The target is the DUF465 domain-containing protein from Gammaproteobacteria, which may be one domain of a longer chain. The binder is a nanobody (VHH) of 121 residues.

Target sequence: MLGESHALLVEFPAHKATIEALGQSDQAFTSQMQKYDALDNEIRELELSNSPIEDNEMHQMKHQRSILKDQLYQCLLHAS

Starting binder sequence: QVQLVETGGGSVQAGDSLTLSCAASERISNLRMIGWYRQVPGKEREPVAALQIRIDLTNYADSVEGRFTISRDNAKNTMYLRMSSLKPEDTAVYYCAAREKLPSGQIKKYWGQGTQVTVSS

Here is the predicted structure of the unmutated complex.
Amino acid sequence: MLGESHALLVEFPAHKATIEALGQSDQAFTSQMQKYDALDNEIRELELSNSPIEDNEMHQMKHQRSILKDQLYQCLLHAS
Amino acid sequence: QVQLVETGGGSVQAGDSLTLSCAASERISNLRMIGWYRQVPGKEREPVAALQIRIDLTNYADSVEGRFTISRDNAKNTMYLRMSSLKPEDTAVYYCAAREKLPSGQIKKYWGQGTQVTVSS
């Protein structure tokens, strides 16, 4: 859906405890999670505001969001 | 109102490097995005590289990833596109673009006039 949040806790609710633990103890994870959340917020803001962004740029941003999500998910699997 | 001025275009041979500059009339740190697009006649303008300012995150088109690098110099209010291993298919007019969030909450996009890059085989 357009404008829907993809925040890490929304995407992986079963990993809540792991996300919170890594957020307190792992700076690399926290930095990547912050980049993921900020990119997700930027995409959502552009979609909700009808901003003049070309389809190709939106696709590139969403692709980058997917890459960050997959990297974060691998961290969650290794830590759980 | 954001003004963007590109410089550094020109003619080079395949395999050469070239660096484009984009000078902004506003502080780059106050923008949401600044980036590069390119257009070949008869085709749509396509995104090449973008810097999402608030998160310091770069995005590249698949066709240029590993060859092009976007960077900035906040003191000079200038963004750069370093293009290496240039190919004839990189021939295009290159445009600098930026997005700004206005006090109204609206996001507005601005374009430079473009600079020609020609890569000969």

All structures and outcomes here are computed by a structure prediction model, and no experiment has confirmed them. Residues are numbered sequentially along each chain, not by an antibody scheme.

## Trial 1: N59R, I107R and K109R

The first template is the starting binder itself. Three replacements go in together: N59R in CDR2, and I107R and K109R in CDR3. The model finds no dependable placement for the template on the target, so no contacts can be assigned to the old asparagine, isoleucine or lysine.

The result is a predicted loss, and the starting binder remains the template. The variant has no reliable placement either, so contacts cannot explain the drop. Two of the replacements add a positive charge, while K109R keeps one. Exchanging the nonpolar I107 for a charged side chain may be part of the cost, but the trial cannot separate the three.

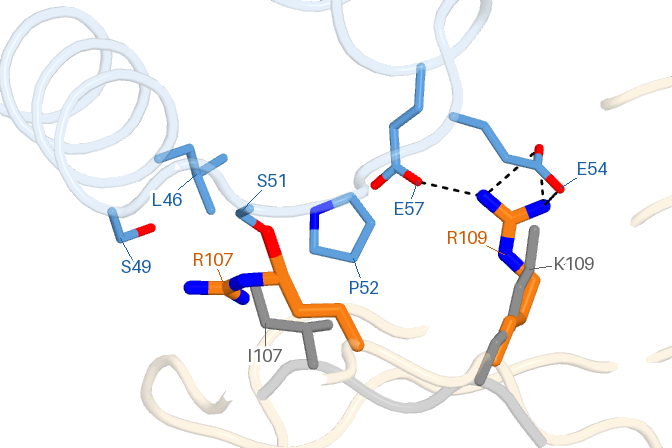
Close-up of the binder replacements I107R and K109R, with the old side chains in gray, the new ones in orange and target residues L46, S49, S51, P52, E54 and E57 in blue; the old binder is laid onto the new pose. Dashes in these pictures mark polar contacts in a single prediction; the text follows the consensus of the predictions, so the two can differ.

## Trial 2: I55L and L57S

Both replacements are in CDR2 of the binder. I55L exchanges one branched nonpolar side chain for another of the same size, while L57S puts a small polar residue in place of a larger nonpolar one. The template still lacks a trustworthy placement, so the partners of I55 and L57 are unknown.

The predicted effect is negative, and neither replacement is kept. The pair brings no reliable placement. L57S makes the larger chemical change, and the loss of nonpolar surface there may contribute, though I55L could share the blame.

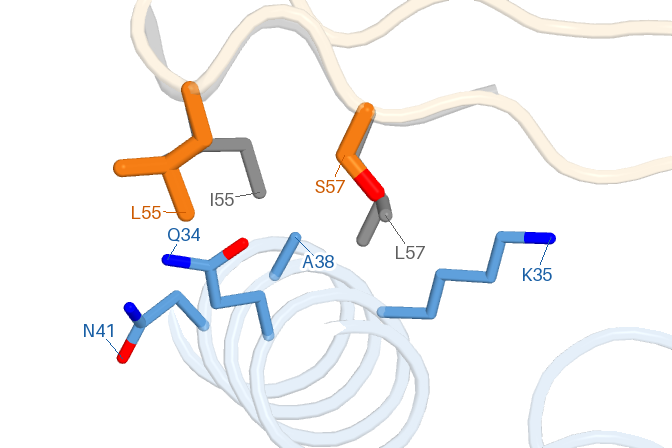
Close-up of the binder replacements I55L and L57S beside target residues Q34, K35, A38 and N41, with the old binder laid onto the new pose.

## Trial 3: R32Y and I107V

R32Y, in CDR1, trades a long positive side chain for an uncharged aromatic one. I107V, in CDR3, trims a nonpolar side chain slightly. Neither old residue has a partner that can be named with confidence.

Together they give a predicted loss, and the template stays unchanged. With no reliable placement before or after, the contacts are silent. Losing the positive charge of R32 is the more drastic change and may matter on a target rich in acidic residues, but this pair does not isolate it.

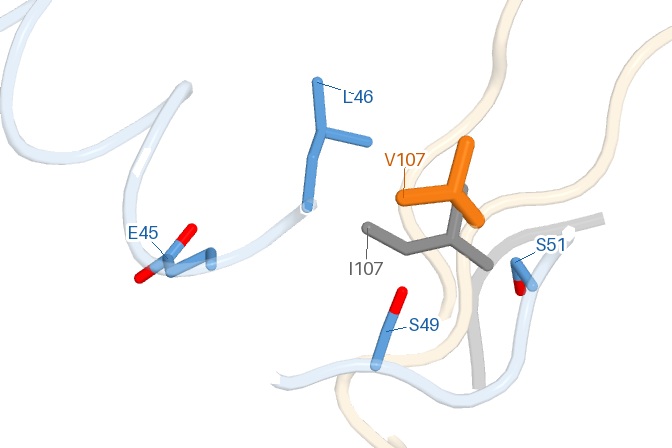
Close-up of the binder replacement I107V, with target residues E45, L46, S49 and S51 drawn.

## Trial 4: A50R

A single replacement, A50R, puts a long, positively charged side chain where the binder has a small alanine, at the start of CDR2. What A50 touches, if anything, cannot be read from the template.

The predicted effect is close to neutral, and the template is kept as it was. R50 has no dependable contacts to report. Since the replacement stands alone, the result does belong to position 50: the prediction neither rewards nor punishes a large change in size and charge there.

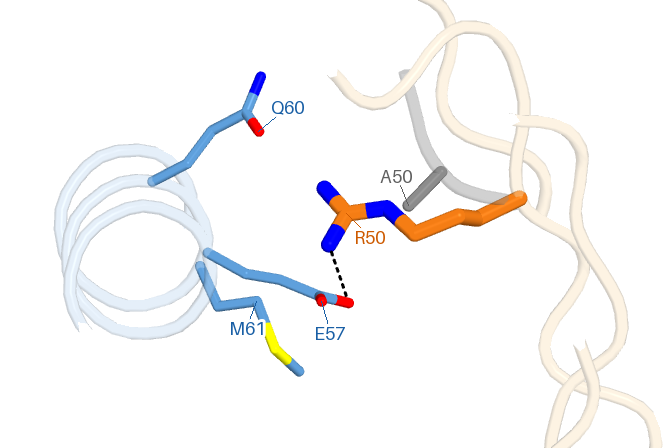
Close-up of the binder replacement A50R, with target residues E57, Q60 and M61 drawn.

## Trial 5: L57R

L57 in CDR2 is replaced again, this time alone and by arginine. The old leucine still has no assignable contacts.

The change brings a predicted loss and is not carried forward. R57 gains no contact that can be trusted. Here the effect is isolated, and it suggests that a charged side chain suits this position less well than a nonpolar one.

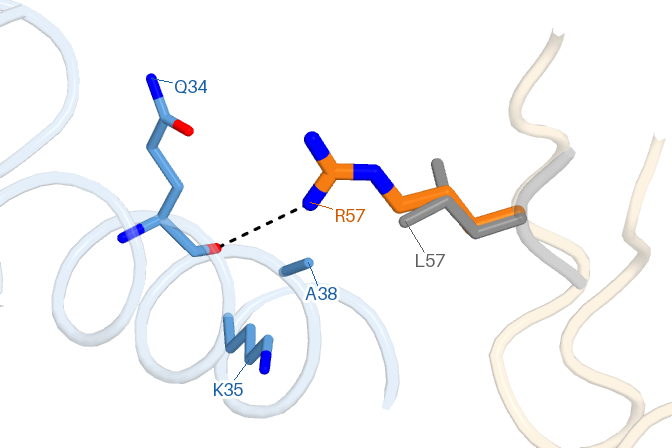
Close-up of the binder replacement L57R beside target residues Q34, K35 and A38, with the old binder laid onto the new pose.

## Trial 6: T58A

T58A removes a hydroxyl group and a little bulk from CDR2. As before, the template offers no reliable contacts for the threonine.

This is a predicted gain, and A58 enters the template. The model now settles on a placement, in which A58 makes only a marginal contact with Q64 of the target. So slight a touch does not account for the improvement. The replacement is single, so the credit is its own, but the reason stays open.

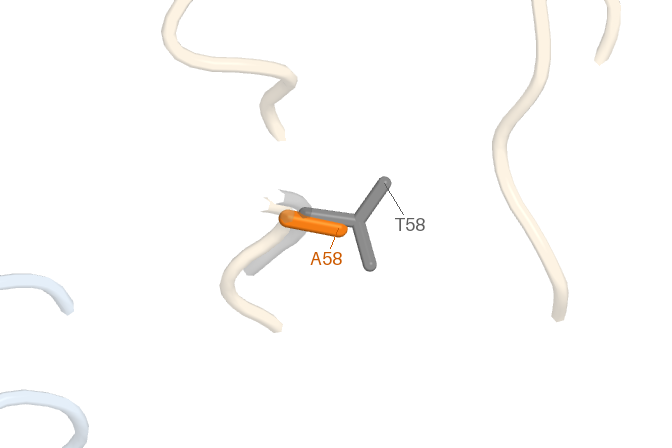
Close-up of the binder replacement T58A, where no target residue is close enough to be drawn.

## Trial 7: I55D and K101N

With A58 in place, the template's contacts can be read. I55 in CDR2 lies against A38 and L39 of the target, and K101 in CDR3 forms a salt bridge with the target's E45. I55D introduces a negative charge at the first position, and K101N removes a positive one at the second.

The predicted loss is large, and the template stands. The variant loses its dependable placement, and with it both sets of contacts. A likely reason is that aspartate is a poor match for the nonpolar A38 and L39, while asparagine cannot pair its charge with E45. The two effects are not separated.

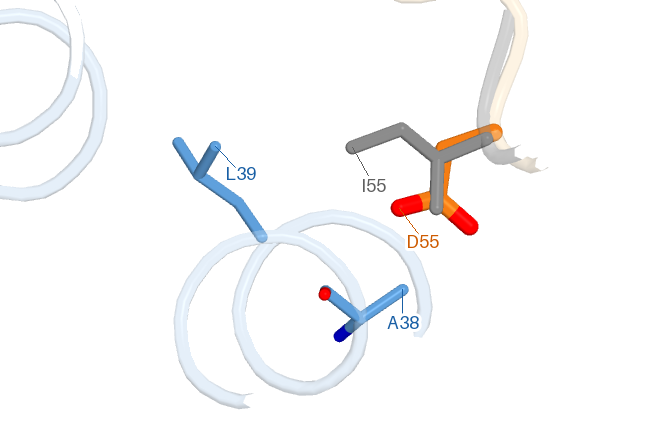
Close-up of the binder replacement I55D beside target residues A38 and L39, with the variant laid onto the earlier design's pose.

## Trial 8: I55L, N59H and I107Q

I55 again starts out against the target's A38 and L39. N59, also in CDR2, rests on Q64, and I107 in CDR3 sits against S51. The replacements are I55L, N59H and I107Q.

The predicted effect is negative, and all three are set aside. No trustworthy contacts remain in the variant. I55L preserves nonpolar character, whereas I107Q gives it up, which may weaken the packing of the CDR3 loop. The trial cannot say which change costs most.

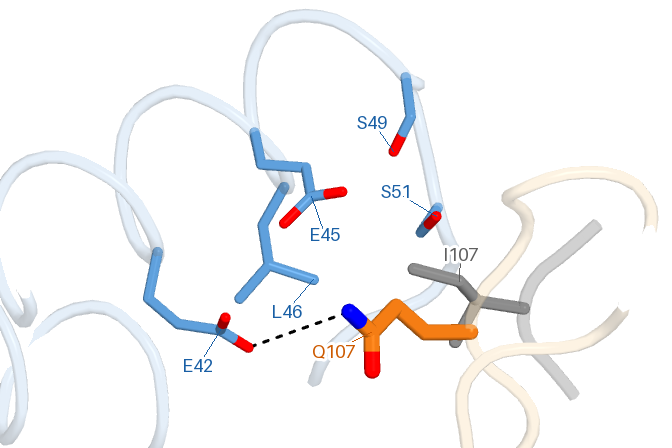
Close-up of the binder replacement I107Q, with target residues E42, E45, L46, S49 and S51 drawn.

## Trial 9: Q52V, R99K and K101R

In the template, Q52 of CDR2 lies against the target's M61, while two CDR3 residues form salt bridges: R99 with E57 and K101 with E45. Q52V replaces a polar side chain with a nonpolar one; R99K and K101R each exchange one positive residue for another.

A large predicted loss follows, and the template does not change. None of the three new residues has a dependable contact. Since two of the replacements preserve charge, a positive charge alone does not seem enough to hold the predicted placement. The individual contributions remain unknown.

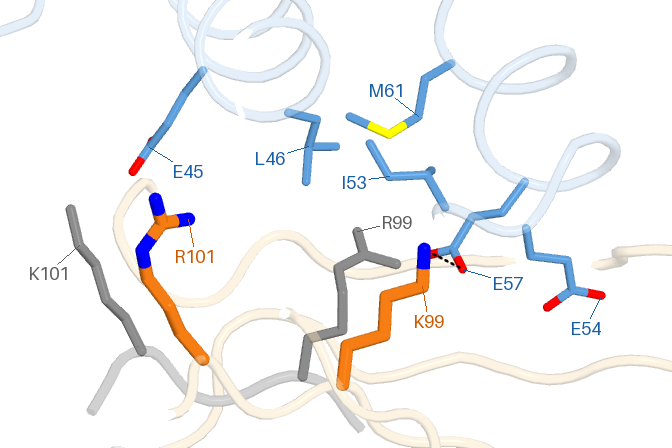
Close-up of the binder replacements R99K and K101R, with target residues E45, L46, I53, E54, E57 and M61 drawn.

## Trial 10: R32K and I107S

R32 in CDR1 forms salt bridges with E42 and E45 of the target, and I107 sits against S51. R32K keeps the positive charge on a different side chain, and I107S replaces a nonpolar residue with a small polar one.

The pair gives a predicted loss and is not adopted. Both sets of contacts disappear along with the reliable placement. The lost nonpolar bulk at 107 is a plausible cause, but R32K may contribute as well.

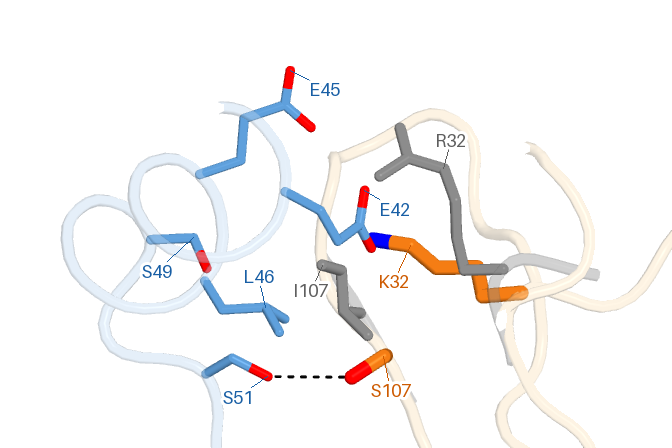
Close-up of the binder replacements R32K and I107S, with target residues E42, E45, L46, S49 and S51 drawn.

## Trial 11: M33F, L57D and K101R

M33 in CDR1 grazes the target's E57, L57 in CDR2 lies against L39, and K101 in CDR3 pairs with E45. The replacements are M33F, L57D and K101R.

The predicted loss is large, and the template remains in force. No dependable contact survives at any of the three positions. L57D sets a negative charge where a leucine met a leucine, a probable source of trouble, although the other two changes cannot be cleared.

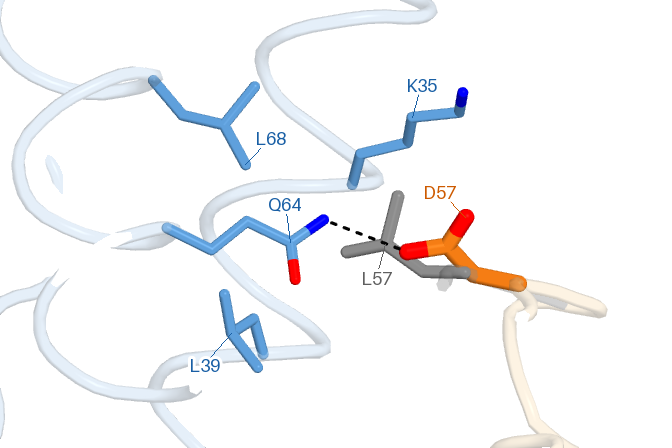
Close-up of the binder replacement L57D, with target residues K35, L39, Q64 and L68 drawn.

## Trial 12: R32L, I107F and K109G

R32 pairs with the target's E42 and E45, I107 rests on S51, and K109, near the end of CDR3, forms a salt bridge with E57. R32L and K109G each remove a positive charge, while I107F enlarges a nonpolar side chain.

Again the predicted loss is large, and nothing is carried forward. The placement becomes unreliable and the three contacts go with it. Leaving acidic target residues without their positive partners may well explain part of the drop; the effect of the larger F107 cannot be told apart.

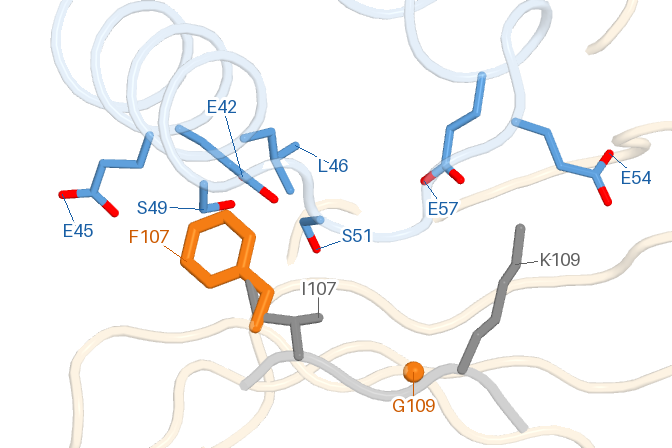
Close-up of the binder replacements R32L's companions I107F and K109G, with target residues E42, E45, L46, S49, S51, E54 and E57 drawn.

## Trial 13: L31F and K109Y

L31 in CDR1 has no lasting contact with the target, whereas K109 in CDR3 holds its salt bridge with E57. L31F adds an aromatic ring, and K109Y replaces a charged chain with an aromatic one that carries a hydroxyl.

The predicted gain is large, and both replacements join the template. F31 still lacks a lasting contact. Y109 lies against the target's I53 and E54, and its side chain hydrogen-bonds to the backbone of E54 and to E57. Elsewhere, M33 now rests on E57, D62 on H63 and R99 on I53, while Y37 gives up a hydrogen bond to E57. The contacts point to Y109, which combines nonpolar surface with a polar group, but a share for F31 cannot be excluded.

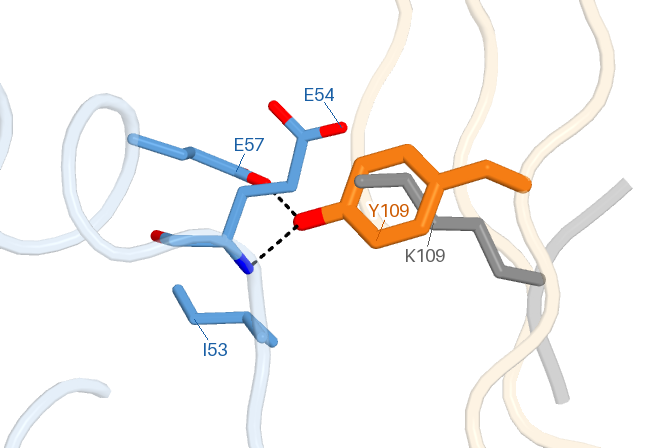
Close-up of the binder replacement K109Y, with target residues I53, E54 and E57 drawn.

## Trial 14: K101Y

K101Y stands alone. The lysine it replaces forms a salt bridge with the target's E45.

The result is a large predicted loss, and K101 stays in the template. Y101 does find contacts, lying against E45 and L46. Y37 regains its hydrogen bond to E57, I55 reaches K35 and L57 reaches Q64. Against this, M33 leaves E57, and the binder's R54 loses salt bridges with E42 and E45. The likely reason is the loss of charge pairing with the acidic target residues, which the new packing does not offset in this template.

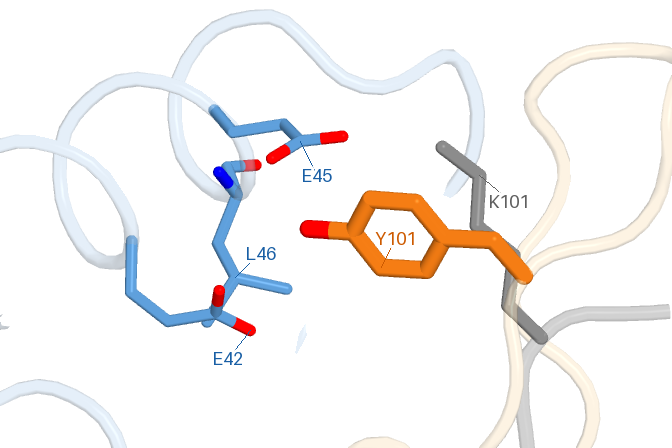
Close-up of the binder replacement K101Y, with target residues E42, E45 and L46 drawn.

## Trial 15: Y109D

Y109 lies against I53 and E54 of the target and hydrogen-bonds to the backbone of E54 and to E57. The single replacement Y109D puts a short, negatively charged side chain there.

The predicted loss is large, and Y109 is retained. D109 has no dependable contacts. Aspartate lacks the aromatic surface, and its charge probably repels the nearby E54 and E57. No other change shares the blame.

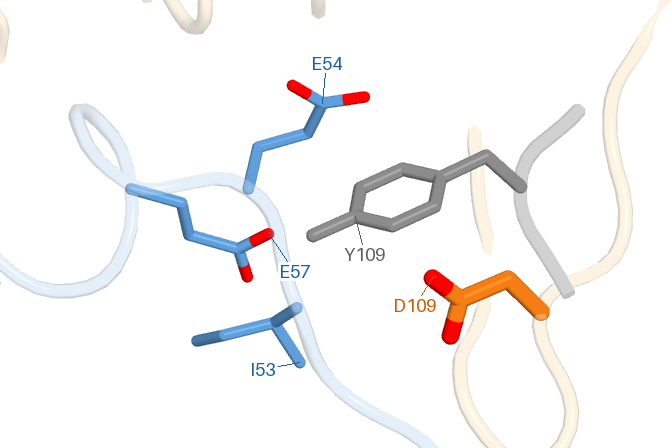
Close-up of the binder replacement Y109D, with target residues I53, E54 and E57 drawn.

## Trial 16: L57Y and Y109F

L57 rests on K35 and L39 of the target, and Y109 makes the contacts just described with I53, E54 and E57. L57Y brings in a larger side chain with a hydroxyl; Y109F keeps the ring but removes one.

The predicted effect is strongly negative, and the template is unchanged. Neither new residue has a reliable contact. F109 cannot make the tyrosine's side-chain hydrogen bonds, which may account for part of the loss, but L57Y is an equally open suspect.

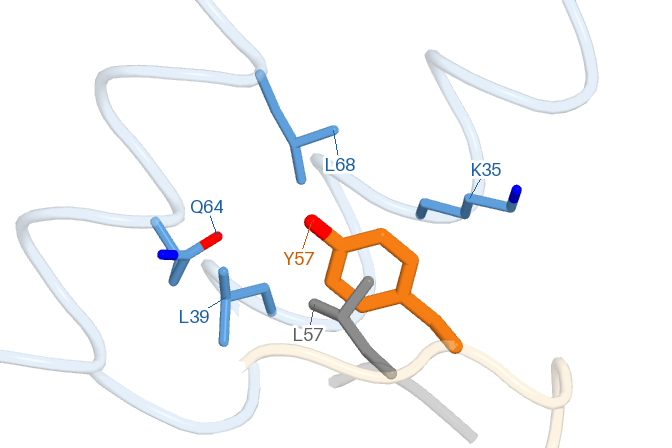
Close-up of the binder replacement L57Y, with target residues K35, L39, Q64 and L68 drawn.

## Trial 17: A58S, Q106E and Y109R

A58 has its marginal contact with Q64 of the target, Q106 in CDR3 has a similarly faint one with S51, and Y109 engages I53, E54 and E57. The replacements are A58S, Q106E and Y109R.

A large predicted loss results, and none of them is kept. All the listed contacts vanish with the reliable placement. Arginine could in principle pair with acidic residues, but it lacks the aromatic ring of Y109, a possible reason for the drop. The other two changes may also take part.

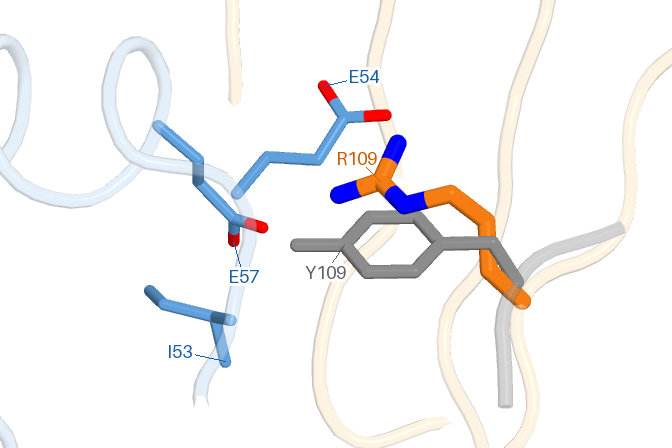
Close-up of the binder replacement Y109R beside target residues I53, E54 and E57, with the variant laid onto the earlier design's pose.

## Trial 18: N30S, I55A and K101Y

N30 in CDR1 has no lasting contact with the target. I55 lies against A38 and L39, and K101 pairs with E45. The replacements are N30S, I55A and, once more, K101Y, now with two companions.

This time there is a predicted gain, and all three enter the template. S30 remains without a lasting contact, and the smaller A55 still rests on A38 and L39. Y101 lies against E45, and its side chain hydrogen-bonds to the backbone of E45 and L46. R32 now also rests on E42, P47 on E57, and Y37 hydrogen-bonds to E57. M33 loses its contact with E57, and R54 its salt bridges with E42 and E45. The new hydrogen bonds of Y101 may compensate for the lost charge pairing. Since K101Y alone is unfavorable in the prediction, its benefit depends on one or both companions, and the trial does not show which.

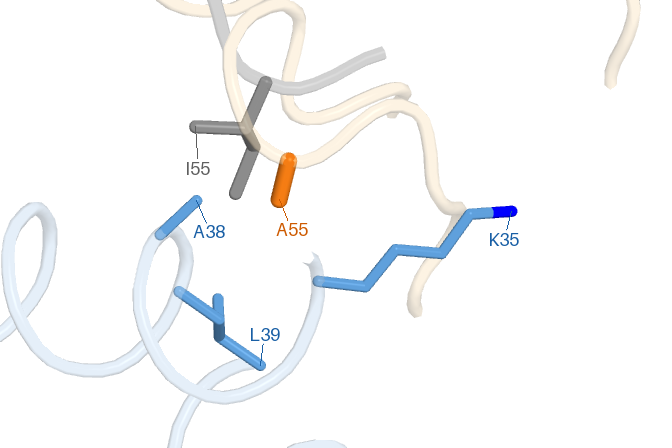
Close-up of the binder replacement I55A, with target residues K35, A38 and L39 drawn.

## The overall best design

The design from trial 18 is the overall best, with a large predicted gain over the starting binder and a confidently modelled interface. It carries N30S, L31F, I55A, T58A, K101Y and K109Y.

Final binder sequence: QVQLVETGGGSVQAGDSLTLSCAASERISSFRMIGWYRQVPGKEREPVAALQIRADLANYADSVEGRFTISRDNAKNTMYLRMSSLKPEDTAVYYCAAREYLPSGQIKYYWGQGTQVTVSS

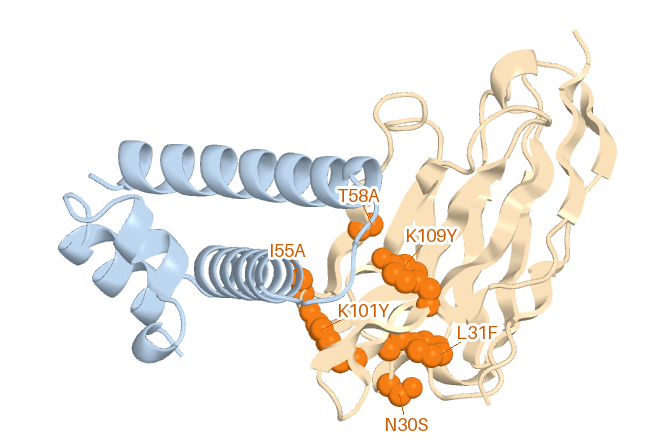
The whole final complex, with the target in pale blue, the binder in pale orange and the side chains that differ from the start as orange spheres.

## What this target wants from a binder

The predictions favor a binder that meets both the acidic and the nonpolar features of this helical surface. R32 and R99 answer the acidic side: R32 forms salt bridges with the target's E42 and E45, and R99 with E42 and E57. Arginine is the safer choice at both, since every replacement tried there accompanies a predicted loss, even lysine, though always alongside other changes.

In CDR2, position 57 calls for a nonpolar side chain against K35, L39 and Q64. L57R alone is unfavorable, and serine, aspartate and tyrosine also fail in combinations. Position 55 faces A38 and L39, where small, nonpolar alanine is accepted in the best design; aspartate appears only in a strongly unfavorable pair. Alanine at 58 is favored on its own, for reasons the contacts leave unclear. N59, against Q60, M61 and Q64, and Q52, against M61, are best left alone, as their replacements appear only in losing groups.

In CDR3, I107 fits against L46, S49 and S51. Polar, charged, smaller and larger replacements all accompany losses, never in isolation, so keeping isoleucine is the cautious course. Position 109 favors tyrosine, which hydrogen-bonds to E57; a negative charge there is clearly unfavorable, and phenylalanine and arginine fare badly in company. Tyrosine at 101 can hydrogen-bond to the backbone of E45 and L46, but it should be considered together with N30S and I55A, because alone it brings a large predicted loss.

The main things to avoid are negative charge facing the target's glutamates, charge in place of L57, and the assumption that a replacement will behave the same way in every template.